# Mutating a minibinder against a fungal methyltransferase

The surface this binder covers is a stretch of helices and loops, dotted with arginines, on the methylated-DNA--protein-cysteine methyltransferase of Clavispora lusitaniae. Every structure and binding effect described here is computed, and none is measured.

Target sequence: MKVYYWYVGSELFEGLAGCDSDGTLVYLSLGQWQFLVDVVKRDFLPVKRNHELLAGHPDKQSDGTKETLALLSEILGNPANIDRIGRKIRLRYIFGTSFQRKVWDTLMTIKMGETLTYSEVAARAGGKKGASRAAGHACGANRIALLVPCHRVVSSAGALTGYRWGIDVKRQLLDTERQAAKKGL

Starting binder, 69 residues in three helices: QNELDKKVLFEYILNKLEEKFDDVDEFYDKFEKLFKKEFEKNFPDDFELTLDEAEKIAKKFEKIIEKEQ

Predicted starting complex, target first:
């Protein structure tokens, strides 16, 4: 399968989106573009036998991809809209084990303004016994920022112990979501 | 760069071996310790990770873990 990577951004965040030819989202990362291009090439190493990673070209952007990128830019401009706008974006997992994908599906049930602990995520994902450490690794293995909301998982003490795209970004996302939830948005 | 390759290698081997264990937490504890030990011994300055190298390394870890049964 061919995956094309594209710049997405707003005044708040830069990102890199990986889409198939129809605009189904398989990858989303946050950070500085030059760094993200290097990272996506490395992230695709384990799936290289079944997936070809290509740089997107604006002249060859499908209508489905145009729609996905526009929706992502809207989310990046106002992350309070992750849940509402994210429902309009088709997703497909191309990474992860069966258990990791169950964790990611569990993460998608966490609403804006809410959090779960790693042990709560593990219990809901229906994992093998003692799976809370495995749930933490699954959160770190997430390749779809925002829409698979691993930023909403915290320690039992409420601490931010990690985020693939930086703890400062996780804190900013959680603060934005808490403020929006207080306003009933 | 070397840290990014280390993370990719860790996740690749983890994903290959996870399904072989009934107790996921026990597996992750053993694997984290084994990976740290073997990485420090066997990959001091190797900078370029390929899929073929990742597969070779994963087979080594699989044999070590099976031997400890």

Binder helix 1 runs from the target's V39, R42 and P46 to its T97, Q100 and R143. Helix 2 lies against target R133, A134 and H137, and helix 3 reaches target R49. Each mutant is made from, and compared with, the best binder so far, called the parent.

## Mutant 1

Q: Before I order E11K, F21L, D25E and E32D together, are they predicted to hurt binding?

A: Yes, predicted binding suffers badly. In the parent, E11 forms salt bridges with target R143 and R164, while D25 and E32 hydrogen-bond to the target's R133 backbone and H137, respectively. F21 makes no lasting contact. The mutant cannot be placed reliably. Lysine facing two arginines is a plausible culprit, but four simultaneous changes prevent a verdict.

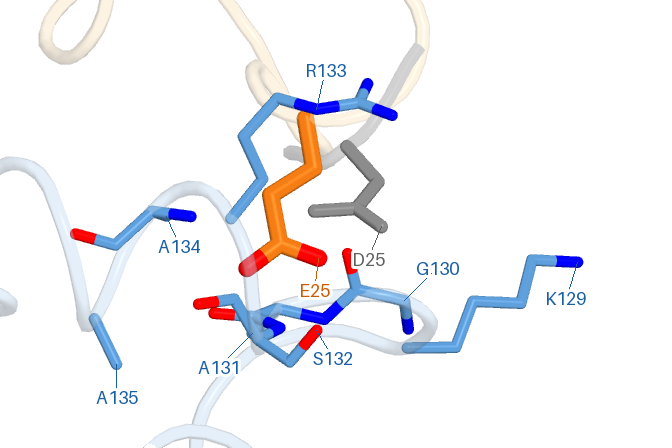
D25E overlaid on the parent's pose near target G130, A131 and R133, with the old side chain gray, the new one orange and target residues blue. Dashes in these pictures mark polar contacts in a single prediction; only those that persist from model to model count as bonds in the text.

## Mutant 2

Q: Would the L4V, L51V mutant be expected to bind more weakly than the parent, or more strongly?

A: More weakly, most likely. Binder L4 rests on target V39 and R42, and binder L51 on target R49. With valines, no dependable pose emerges. Valine is shorter and less favorable in helices, so either reach or helix stability may suffer.

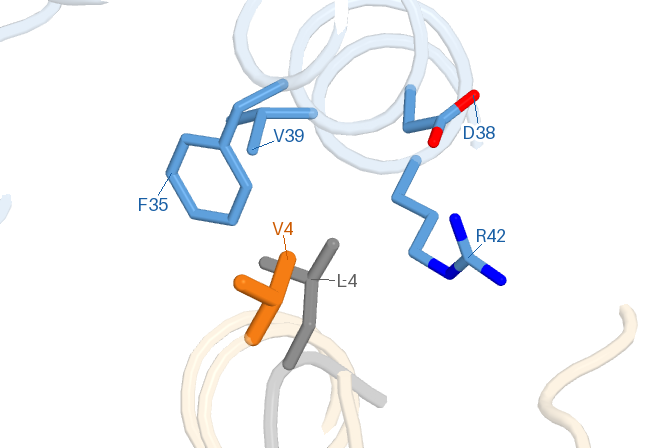
L4V beside target F35, V39 and R42.

## Mutant 3

Q: Could you assess whether D5K makes a better or a worse binder in the model?

A: A worse predicted binder. D5, in helix 1, forms a salt bridge with target R42, and the lysine mutant has no clear placement. This lone mutation suggests that replacing attraction with repulsion beside that arginine is costly.

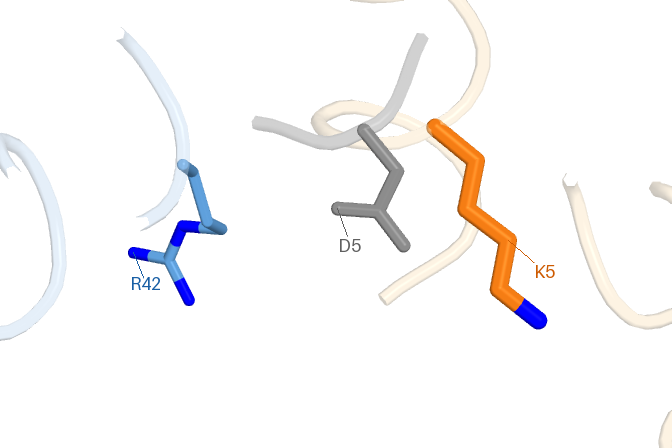
D5K beside target R42.

## Mutant 4

Q: Is predicted binding tighter or looser after L14S and D25E?

A: Tighter in the model, and this becomes the parent. Binder L14 only grazes target Q100 and H137, and serine makes no lasting contact. In helix 2, E25 keeps the hydrogen bond to the target's R133 backbone and adds one to that of A134, while binder E32 gains packing against target R133 and H137. Glutamate's extra reach may help, though neither mutation is tested alone.

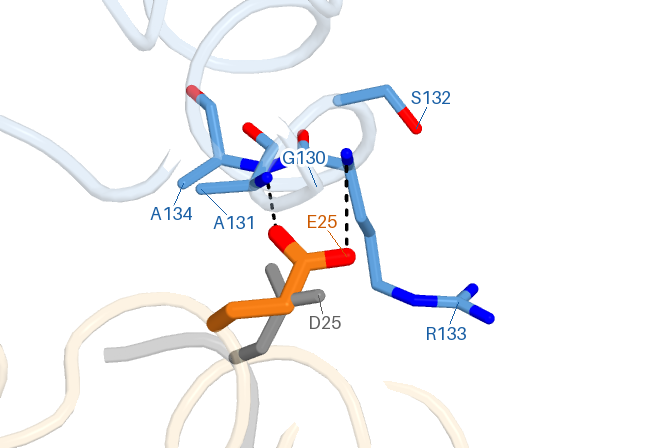
D25E beside target A131, R133 and A134.

## Mutant 5

Q: Would the binder be predicted to bind better or worse after Y28F?

A: Neither; it should be similar, so the parent stays. Both rings pack from helix 2 against target R133, A134 and H137. The tyrosine hydroxyl appears dispensable.

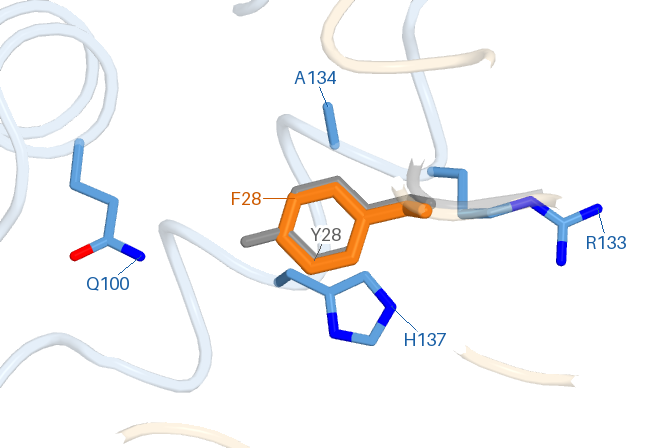
Y28F among target R133, A134 and H137.

## Mutant 6

Q: Before N15H, E18W, E25N and E32N go on the order sheet, should I expect them to hurt binding?

A: Yes, predicted binding falls sharply. In the parent, N15 and E18 hydrogen-bond to target Q100 and T97, respectively. E25 bonds to the target backbone, and E32 pairs with target R133 and H137. The mutant finds no convincing pose. Losing three acids and adding bulky rings probably disrupts this polar network.

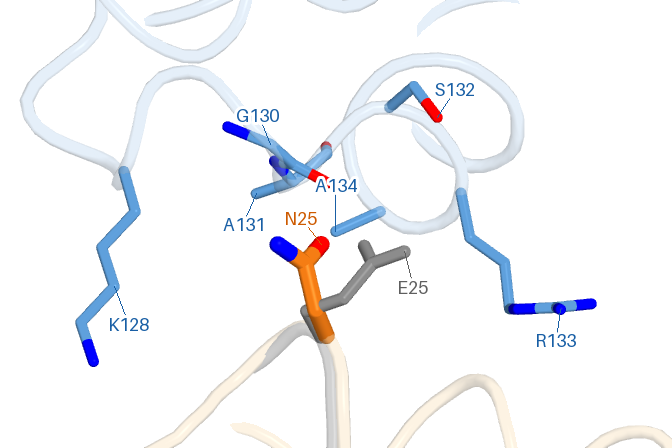
E25N overlaid on the parent's pose near target A131, R133 and A134.

## Mutant 7

Q: Should Q1V with Y28R bind more weakly than the parent in the model, or more strongly?

A: Much more weakly, by prediction. The binder's terminal Q1 hydrogen-bonds to target R42, which a valine side chain cannot do. Y28R replaces the ring lying on target R133, A134 and H137 with a positive charge, plausibly repelled by R133. No reliable pose remains to show which change matters more.

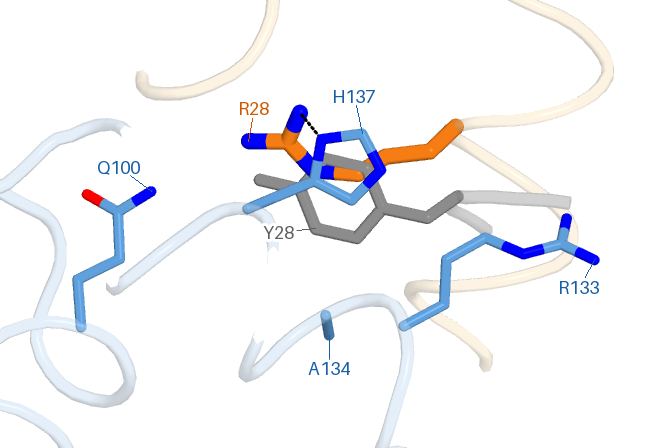
Y28R near target R133, A134 and H137.

## Mutant 8

Q: Does D29N turn this into a better or a worse predicted binder?

A: A better one in the model, and it is carried forward. The salt bridge from helix 2 to target R133 becomes a hydrogen bond, while binder D23 gains a salt bridge with target K128. That new pairing may compensate, but the contacts do not fully explain the gain.

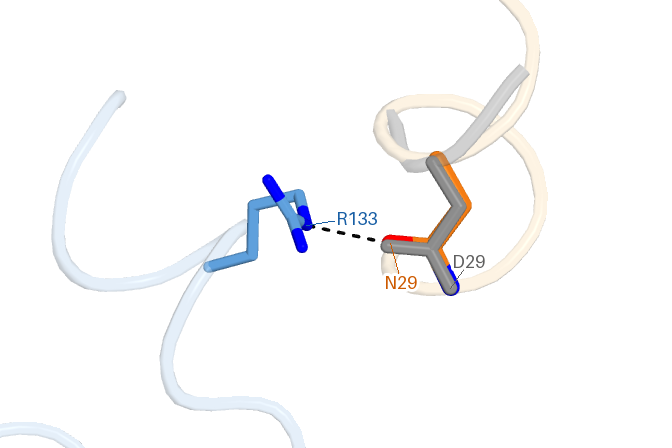
D29N beside target R133.

## Mutant 9

Q: Tighter or looser predicted binding after Q1E, F10N, V24Y and L49I?

A: Looser, the model says. Binder position 1 loses its hydrogen bond to target R42, position 10 leaves target H137, and position 49 leaves target L45. Y24 spreads beyond valine's contacts with target F99 and A134 to reach K128 through A131. The pose shifts, moving binder L4 from target V39 and R42 to L45 and P46, and breaking binder D23's salt bridge. The added contacts apparently fail to offset the losses.

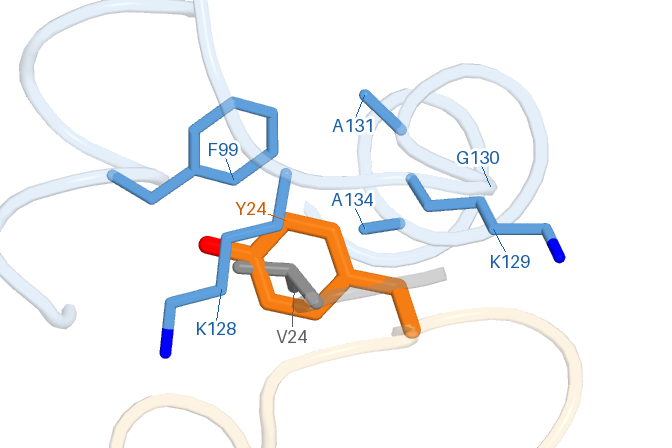
V24Y beside target F99, K128, A131 and A134.

## Mutant 10

Q: Would modelled binding be better or worse after D5E, Y28Q, N29H and E32N?

A: Far worse, apparently, in the model. D5E keeps the charge facing target R42, but the other mutations alter three helix 2 residues that touch target R133. No pose can be trusted. Removing both the ring at 28 and the acid at 32 may leave target R133 and H137 poorly matched.

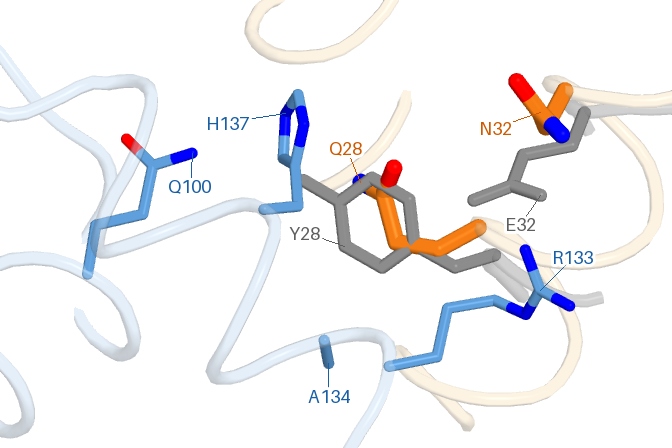
Y28Q and E32N near target R133, A134 and H137.

## Mutant 11

Q: Before I order E18D with L51E, does the model say they hurt binding?

A: Yes, predicted binding suffers severely. Binder E18 packs against and hydrogen-bonds to target T97, whereas L51 only brushes target L45 in this parent. The mutant has no settled placement. Shortening the acid could matter, as could charging a hydrophobic position in helix 3, and this pair cannot separate them.

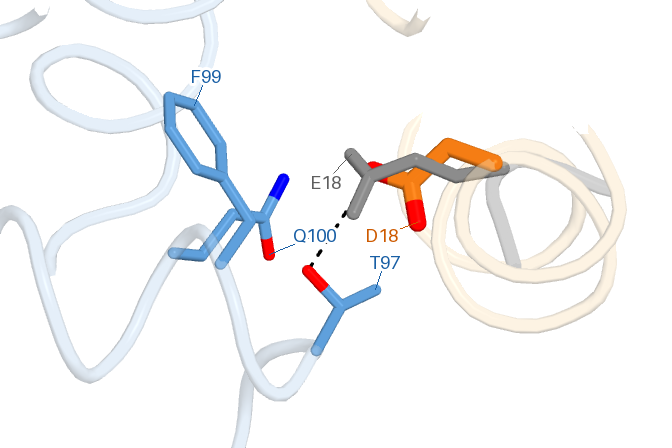
E18D near target T97, F99 and Q100.

## Mutant 12

Q: Would a mutant with L4E, V8T, E18Y and E25D be expected to bind more weakly or more strongly?

A: Far more weakly, most likely. Binder L4 and V8 cover target V39, R42 and P46, and both become polar. E18Y puts a large ring by target T97, and E25D undoes the earlier lengthening. With no credible pose, lost hydrophobic packing is only one possible explanation.

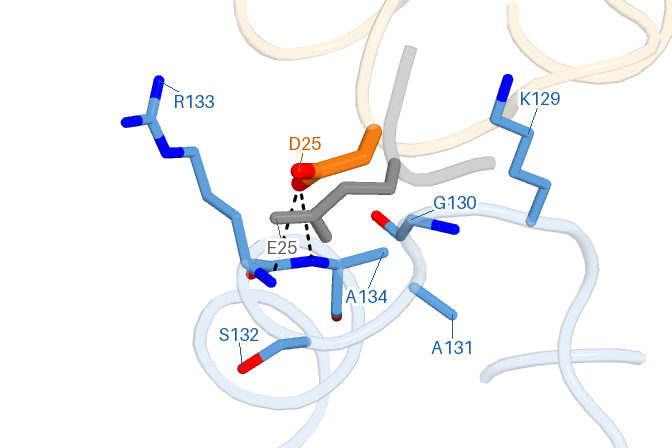
E25D near target A131, R133 and A134.

## Mutant 13

Q: Could you judge whether L4Y, V24Y, E25R and Y28H make a better or a worse predicted binder?

A: A worse one, by prediction. Y4 adds hydrogen bonds to target D43 and R164, and Y24 again spreads over target K128 through A131. However, R25 loses glutamate's bonds to the target backbone, and H28 no longer reaches target A134. Binder F10 and E18 also leave target H137 and T97. These losses seem to outweigh the new contacts.

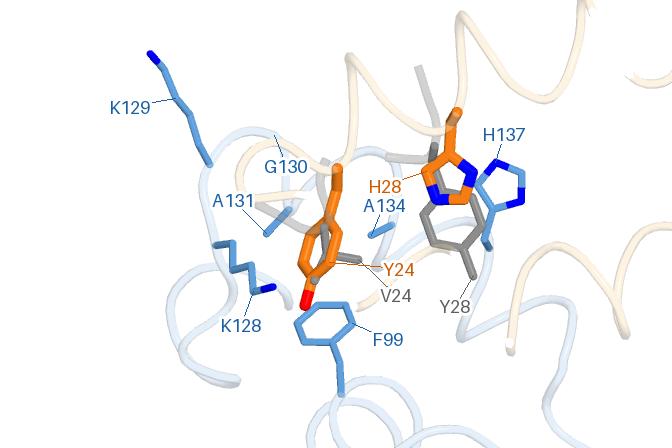
V24Y and Y28H beside target F99, K128, A134 and H137.

## Mutant 14

Q: Is binding computed to be tighter or looser after S14L, E18D, Y28F and N29D?

A: Tighter, by prediction, making this the new parent. Restored L14 packs on target T97, as does D18, which also hydrogen-bonds to the side chain and backbone of target S98. F28 keeps the ring contacts, and D29 regains its salt bridge with target R133. Binder E11 trades target R143 and R164 for hydrogen bonds to Q100 and H137.

No single mutation earns the credit. Y28F alone is neutral and N29D reverses an earlier gain, so context probably matters. Aspartate's acceptance at 18 here casts suspicion on L51E in mutant 11.

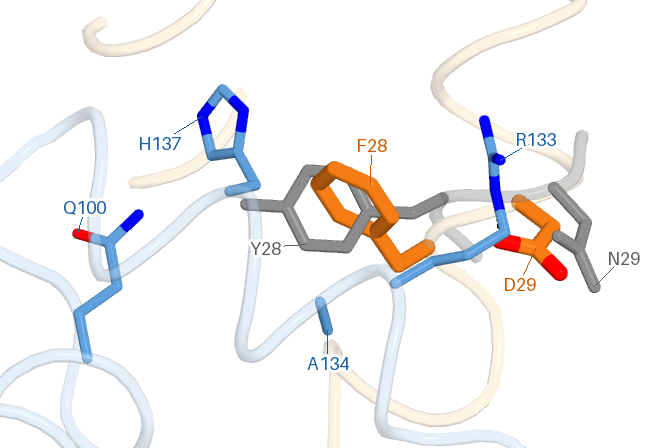
Y28F and N29D beside target R133, A134 and H137.

## Mutant 15

Q: Would predicted binding be better or worse after E11K, N15L, E26Y and E55Q?

A: Much worse, in the model. The parent's E11 hydrogen-bonds to target Q100 and H137, and its N15 to the target's T97 backbone. Binder E26 and E55 form salt bridges with target K128 and R49, respectively. Changing all these polar partners leaves no dependable pose. E11K again accompanies a large loss, but is never tested alone.

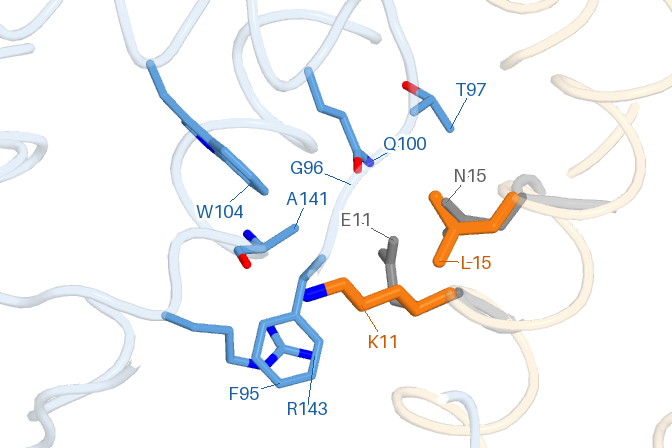
E11K and N15L overlaid on the parent's pose near target T97, Q100 and R143.

## Mutant 16

Q: Before I order E11Q, D23Q, E26D and L51F, are they expected to hurt binding?

A: Yes, predicted binding suffers. Q11 keeps the hydrogen bonds to target Q100 and H137 but stops packing on H137. D26 retains the salt bridge with target K128, which Q23 merely grazes. F51 moves from target R49 to L45, while binder L4 loses target V39 and binder V8 loses target R42 and L45. The phenylalanine may be unsettling helix 1's packing.

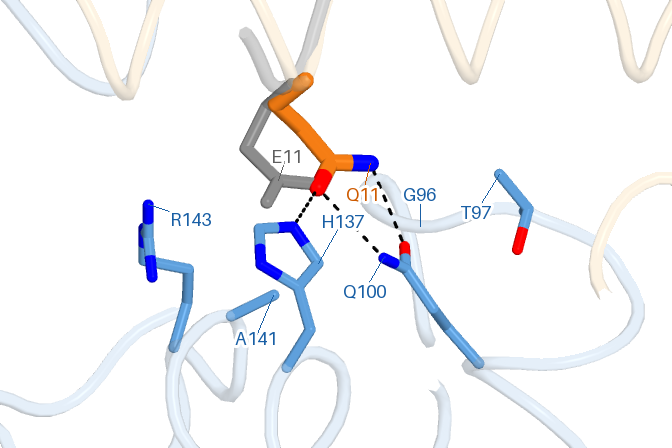
E11Q beside target Q100, H137 and R143.

## What this target wants

Mutant 14 is the best overall, with a confidently modelled interface and far better predicted binding than the start. Its net changes are E18D, D25E and Y28F.

Final sequence: QNELDKKVLFEYILNKLDEKFDDVEEFFDKFEKLFKKEFEKNFPDDFELTLDEAEKIAKKFEKIIEKEQ

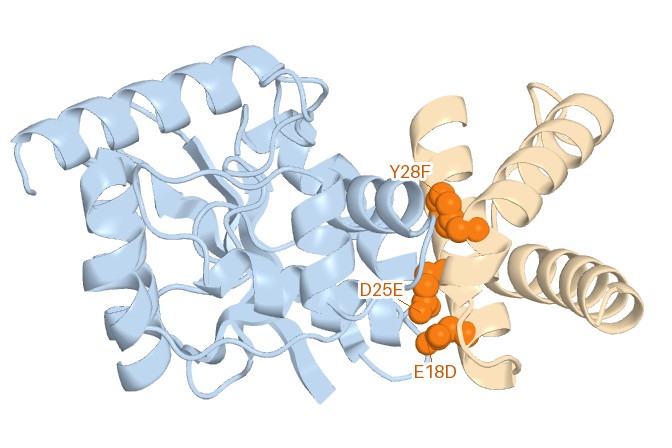
The final complex, with the target pale blue, the binder pale orange and side chains that differ from the start as orange spheres.

The predictions favor hydrophobic binder residues L4, V8 and L51 against the target patch spanning V39 to R49, and a phenylalanine or tyrosine at 28 over target R133, A134 and H137. Binder F10 and L14 add packing on target H137 and T97.

They also favor acids facing the target's positive charges: binder D5 at R42, E26 at K128, E32 at R133 and E55 at R49. Position 29 accepts aspartate or asparagine, depending on context. Binder E11, N15 and D18 supply hydrogen bonds around target T97, S98, Q100 and H137, while binder E25 ends up resting on target F99.

The predictions argue against lysine at binder position 5 and, less directly because the mutations come in groups, against positive charges at 11, 25 or 28, shorter or polar replacements at 4 and 51, and bulky rings at 18 or 24.